# Fitting a minibinder to orotate phosphoribosyltransferase

How does a small helical protein grip a surface made largely of loops, hydroxyl groups and charges? Water already suits such groups, so a binder must offer well-placed partners for any it displaces. That is the problem at this site on orotate phosphoribosyltransferase from Caldicellulosiruptor bescii.

Target: MNKDAYIQMFKDTNALLEGHFLLSSGKHSAKYLQCAKVLQYPNLAEMICSDLAQHFKDQQIDVVIGPALGAVTLSYELARQLNCRSIFAEREDGIMKLRRGFKIEEGEKVLVVEDVITTGGSVREIIEIVKEYRGEVVAVAGIVDRSGGKVDLGYPLKTLLTLEIETFEPEECPLCREGIPIVKPGSRKK

Starting binder, 66 residues: NMSGGERRAYAQIIYDFLNPIAQEVVDEIDQRAKEGELDKEPGMRALYIKRAILSPMLQFLREQMQ

Each mutant is made from the working design, the best so far, and compared with it. Every structure here, and every gain, loss or tie, is computed rather than measured.

## E35Y

Does the binder bind the target better with E35Y?

Result: No, it is predicted to bind far worse. Glu35, in the binder's first helix, lies against target Leu23 and hydrogen bonds to target Ser24, Tyr32 and, through its backbone, Arg146. The mutant cannot be placed reliably. A bulky ring probably cannot reproduce the carboxylate's bonds.

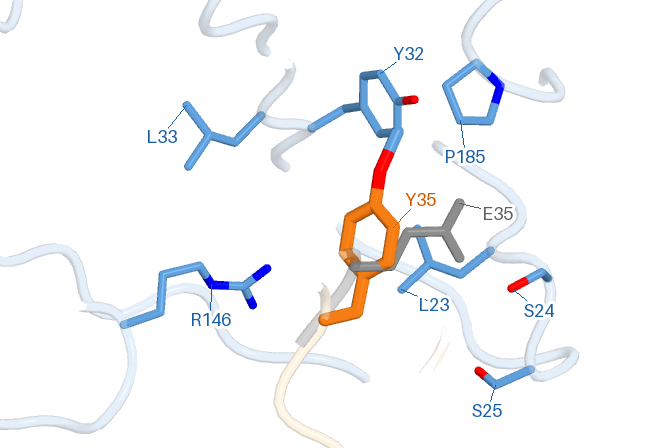
E35Y near target Leu23, Ser24, Tyr32 and Arg146, with the old side chain gray, the new one orange and target residues blue. The close-ups each come from a single predicted structure, whose polar contacts are dashed; the description keeps to bonds found in a majority of the models.

## Q31S and R32E

Is this binder improved by Q31S with R32E?

Result: It appears not; predicted binding worsens sharply. In the first helix, Gln31 hydrogen bonds to target Tyr32 and Arg32 rests against target Ser24. With one shortened and the other reversed in charge, the binding position becomes uncertain. Either replacement could be responsible.

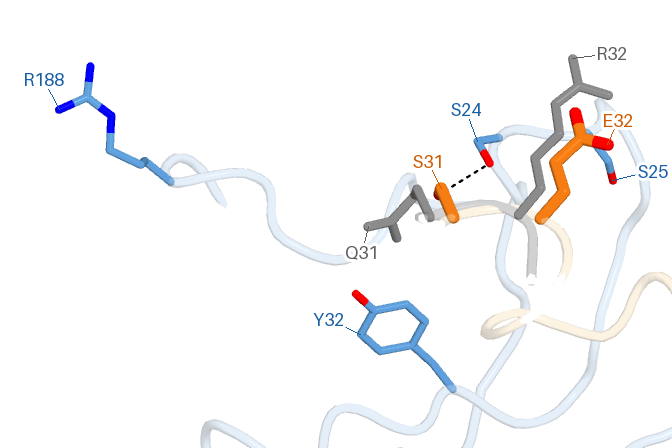
Q31S and R32E with target Ser24, Ser25, Tyr32 and Arg188.

## S55A

What does S55A do to the strength of the complex?

Result: Nothing notable is predicted. Ser55, in the second helix, hydrogen bonds to the backbone of target Asp93, which alanine only grazes. The bond from binder Asp39 to target Thr119 also goes. Neither seems essential, but the working design keeps serine.

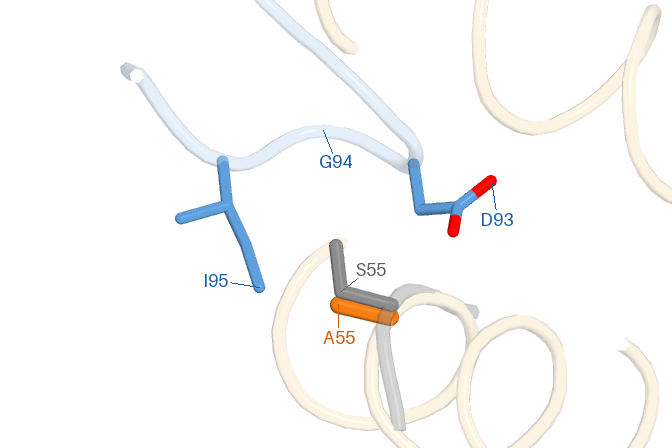
S55A beside target Asp93, Gly94 and Ile95.

## E24N

Claim: the E24N mutant and the working design bind the target about equally. True or false?

Result: True, by prediction. Neither glutamate nor asparagine at this first-helix position keeps a steady contact with the target, which may be why losing the charge matters little. Glu24 stays.

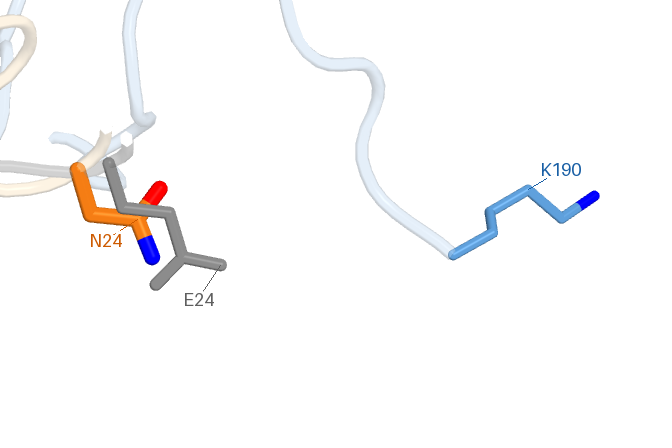
E24N with target Lys190.

## D39S

Is binding to the target diminished in the D39S mutant?

Result: Yes, greatly diminished in the prediction. Asp39, in the loop between the binder's helices, touches and hydrogen bonds to target Thr119. With serine, no dependable arrangement emerges. Since S55A lost that bond harmlessly, aspartate's charge or its influence on the loop may matter more.

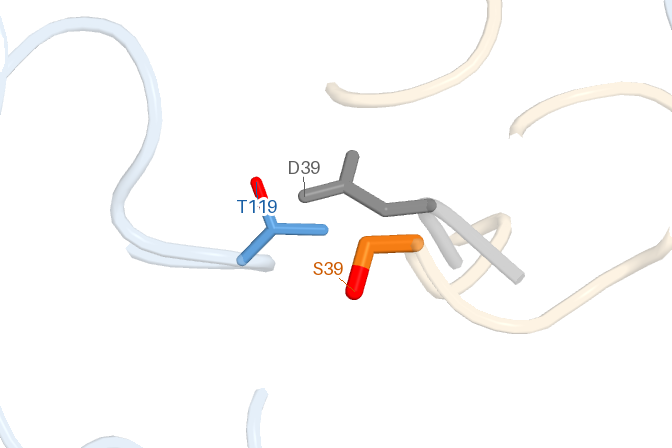
D39S next to target Thr119.

## E63R

Does the binder bind the target better with E63R?

Result: Yes, it is predicted to bind better. Position 63, near the end of the second helix, makes no lasting target contact with either side chain. Binder Glu35 gains packing against target Ser24, but the contacts do not explain how this distant charge reversal helps. E63R joins the working design.

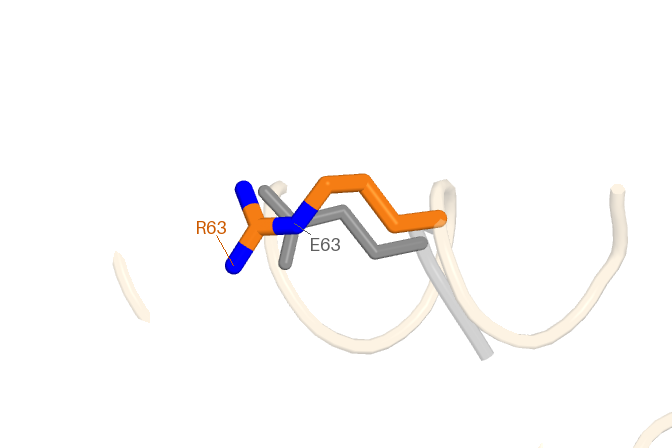
E63R, with no target residue close enough to draw.

## A22L and R45Q

Is this binder improved by A22L with R45Q?

Result: It appears so; predicted binding improves. In the first helix, Leu22 reaches target Asp93, where alanine had no steady contact. Position 45, in the second helix, stays clear of the target. Binder Arg51 loses its salt bridge to target Glu125, and binder Ser55 its packing against target Ile95. Leucine's added surface is a plausible cause, though neither replacement is tested alone. Both are carried forward.

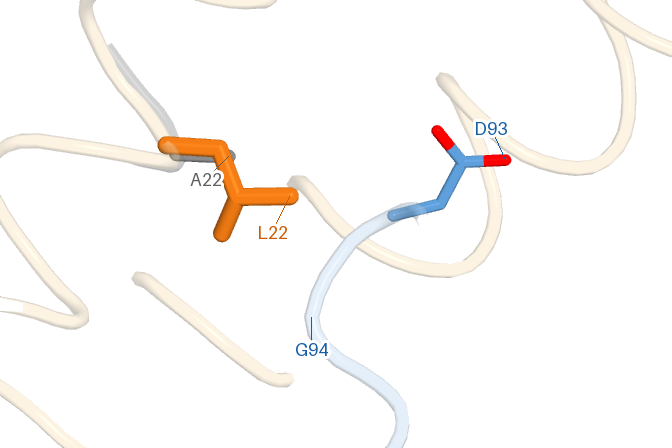
A22L beside target Asp93 and Gly94.

## R62Y

What does R62Y do to the strength of the complex?

Result: It weakens the modelled complex greatly. Arg62, in the second helix, forms salt bridges with target Glu92 and Asp93. Tyrosine only brushes Asp93, and binder Gln59 loses contact with that residue too. This acidic pair appears to need a positive partner.

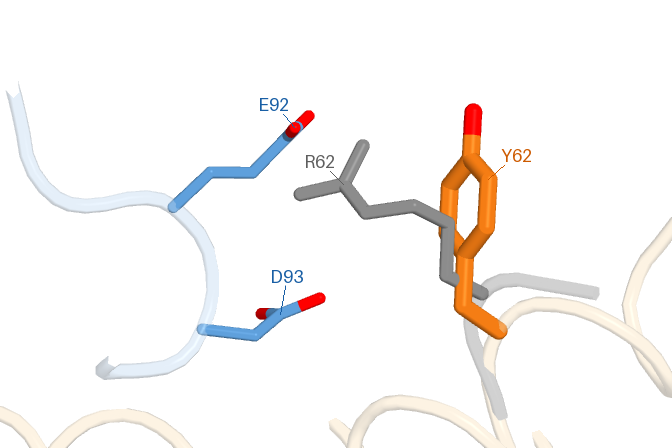
R62Y with target Glu92 and Asp93.

## E28N and R32T

Claim: the mutant with E28N and R32T binds about as well as the working design. True or false?

Result: False; it is predicted to bind worse. Binder Arg32 now both rests on target Ser24 and hydrogen bonds to its backbone, whereas threonine hardly reaches it. One helical turn away, Asn28 gives up glutamate's faint contact with the same serine. Lost reach is a likely cause, but the two effects cannot be separated.

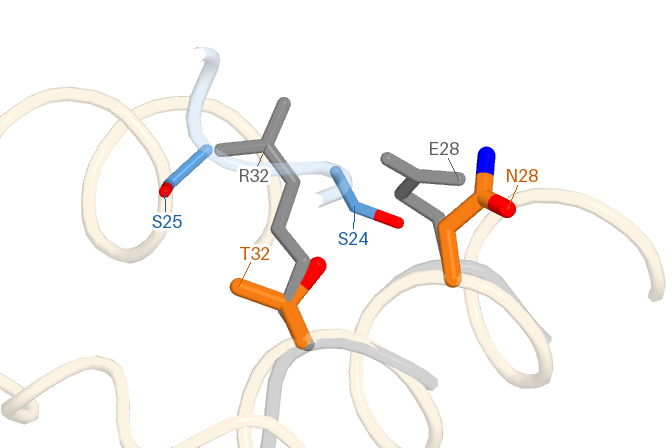
E28N and R32T near target Ser24 and Ser25.

## Y15K

Is binding to the target diminished in the Y15K mutant?

Result: Yes, predicted binding falls steeply. Tyr15, in the first helix, lies against target Asp93 and hydrogen bonds to it. Lysine might seem a natural partner for aspartate, yet the mutant finds no trustworthy placement. The rigid ring and its hydroxyl probably supply a fit that a flexible charge cannot.

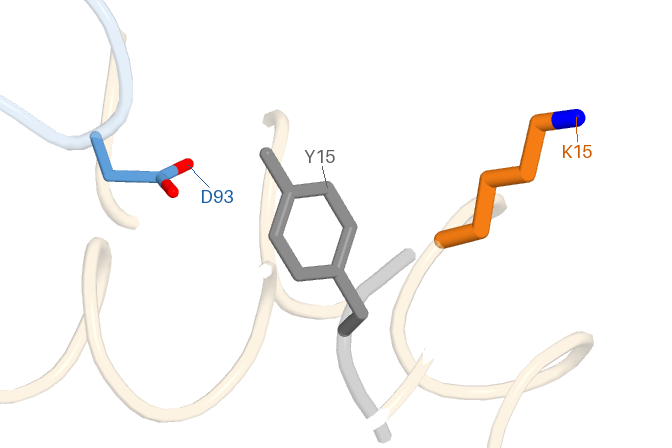
Y15K near target Asp93, with the mutant laid onto the earlier design's pose.

## R32K

Does the binder bind the target better with R32K?

Result: No, the prediction is worse. Lysine keeps the charge and the packing against target Ser24 but loses the hydrogen bond to its backbone. A new salt bridge from binder Glu37 to target Lys27 does not compensate. Arginine's broad guanidinium group seems to offer more than charge.

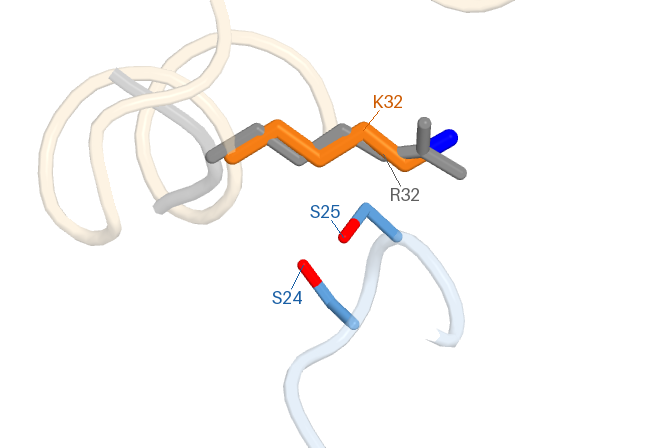
R32K beside target Ser24 and Ser25.

## L58F

Is this binder improved by L58F?

Result: It appears not; computed binding worsens. Leucine and phenylalanine both sit against target Asp93 from the second helix. However, binder Gln59 loses its contact with Asp93, and binder Arg32 its bond to target Ser24. The larger ring may shift how the whole binder sits.

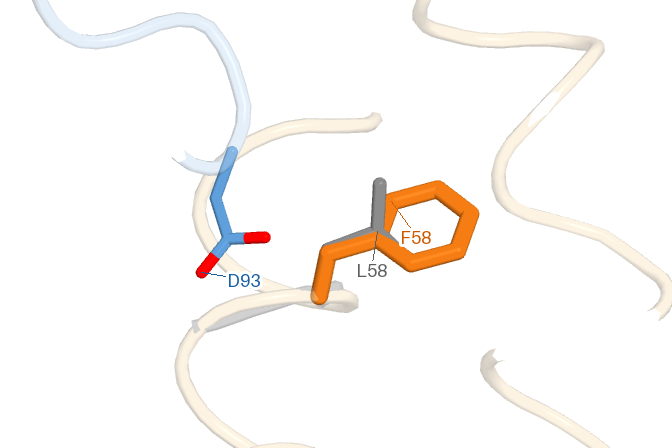
L58F against target Asp93.

## E37H and R51N

What do E37H and R51N together do to the strength of the complex?

Result: They are predicted to weaken it severely. Glu37, in the binder's loop, touches target Ser25, while Arg51, in the second helix, lies near the like-charged target Arg91. Removing that repulsion sounds helpful, but the mutant has no reliable binding position, and neither replacement can be singled out.

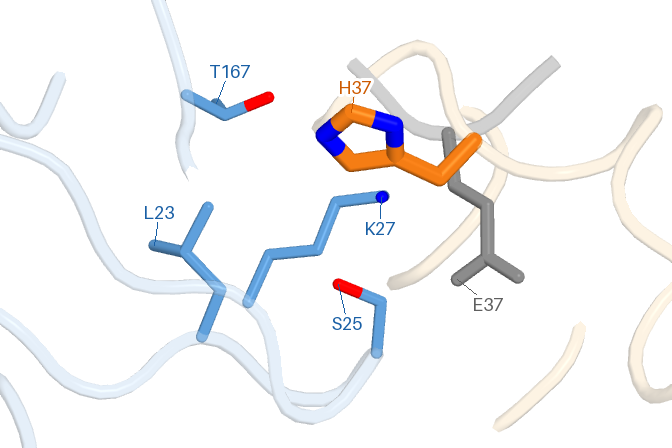
E37H among target Leu23, Ser25, Lys27 and Thr167.

## E35T

Claim: the E35T mutant and the working design bind the target about equally. True or false?

Result: False; the mutant is expected to bind far worse. Threonine keeps the contact with target Leu23 and the backbone bond to target Arg146, but loses the bonds to target Ser24 and Tyr32. Binder Arg32 slips from Ser24 to Ser25, and a new bond from binder Glu28 to Ser24 is no substitute. Together with E35Y, this suggests that glutamate's reach and carboxylate are what fit.

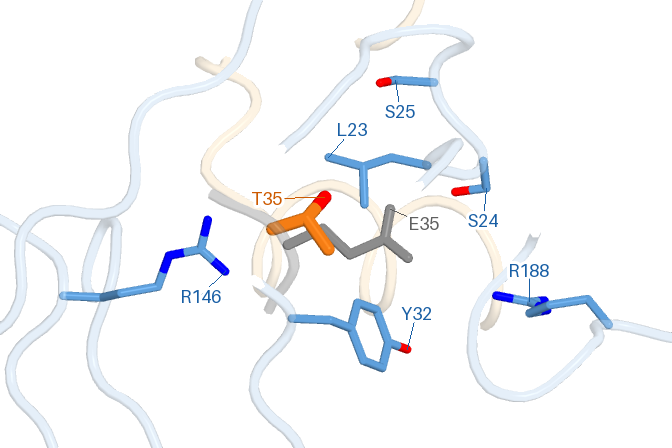
E35T with target Leu23, Ser24, Tyr32 and Arg146.

## E37T

Is binding to the target diminished in the E37T mutant?

Result: Yes, the model has it diminished. Where Glu37 simply touches target Ser25, threonine hydrogen bonds to it and also meets target Lys27 and Thr167. Binder Asp30 and Asp39 gain salt bridges to target Arg91 and Lys27, respectively. Yet binder Arg32 again leaves target Ser24 for Ser25. That shift may outweigh the additions, though the contacts do not settle it.

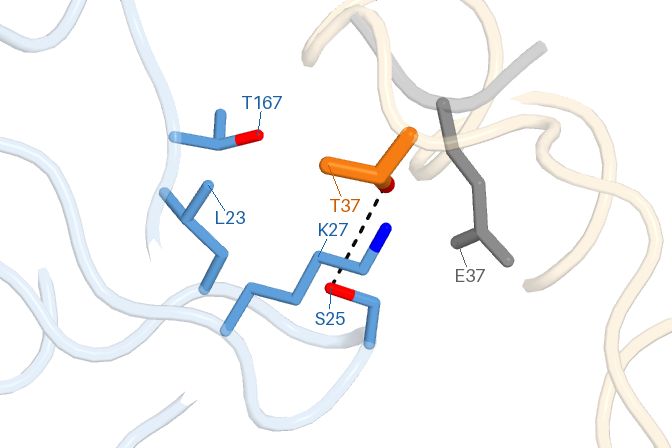
E37T near target Ser25, Lys27 and Thr167.

## V26D

Does the binder bind the target better with V26D?

Result: Yes, better binding is predicted. Aspartate, like valine, sits against target Arg91 from the first helix, and binder Gln59 gains contact with target Ile95. No salt bridge appears, but a negative charge plausibly suits Arg91 and may offset the nearby binder Arg51. V26D is kept.

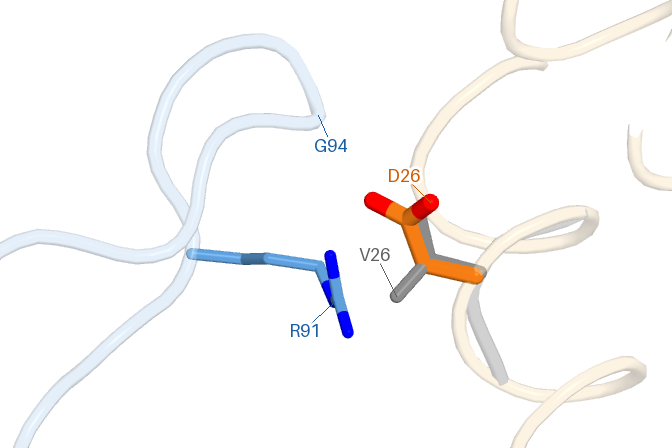
V26D beside target Arg91 and Gly94.

## The final design

The best design overall carries A22L, V26D, R45Q and E63R. It is predicted to bind far better than the start, with a confidently modelled interface.

Final binder: NMSGGERRAYAQIIYDFLNPILQEVDDEIDQRAKEGELDKEPGMQALYIKRAILSPMLQFLRRQMQ

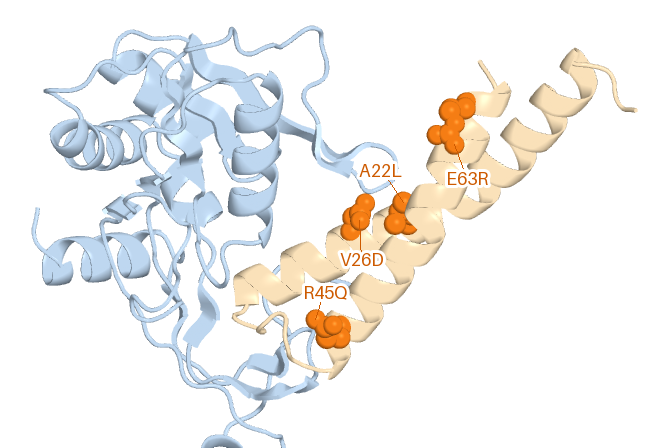
The whole final complex, with the target pale blue, the binder pale orange and side chains that differ from the start as orange spheres.

## What this target wants

Around target Ser24 and Tyr32, the predictions favor glutamate at binder position 35 and arginine at 32, although the final Arg32 packs against Ser24 without the hydrogen bond. In the binder's loop, they favor Glu37 by target Ser25 and Asp39 by target Thr119. Binder Lys34 and Glu41 form salt bridges with target Asp115 and Lys27, but neither is tested.

Around target Glu92 and Asp93, the predictions favor Arg62 for charge, Tyr15 for its ring and hydroxyl, and Leu58 for moderate bulk. An acid at binder position 26 suits target Arg91. Leu22 is favored as a pair with Gln45, and Arg63 helps for unclear reasons. Binder positions 24 and 55 tolerate the replacements tried.

The predictions argue against shortening the polar side chains at binder positions 32, 35, 37 and 39, or putting aromatic rings at 35, 58 and 62. They also warn against assuming that a matching charge or extra contacts will improve the fit.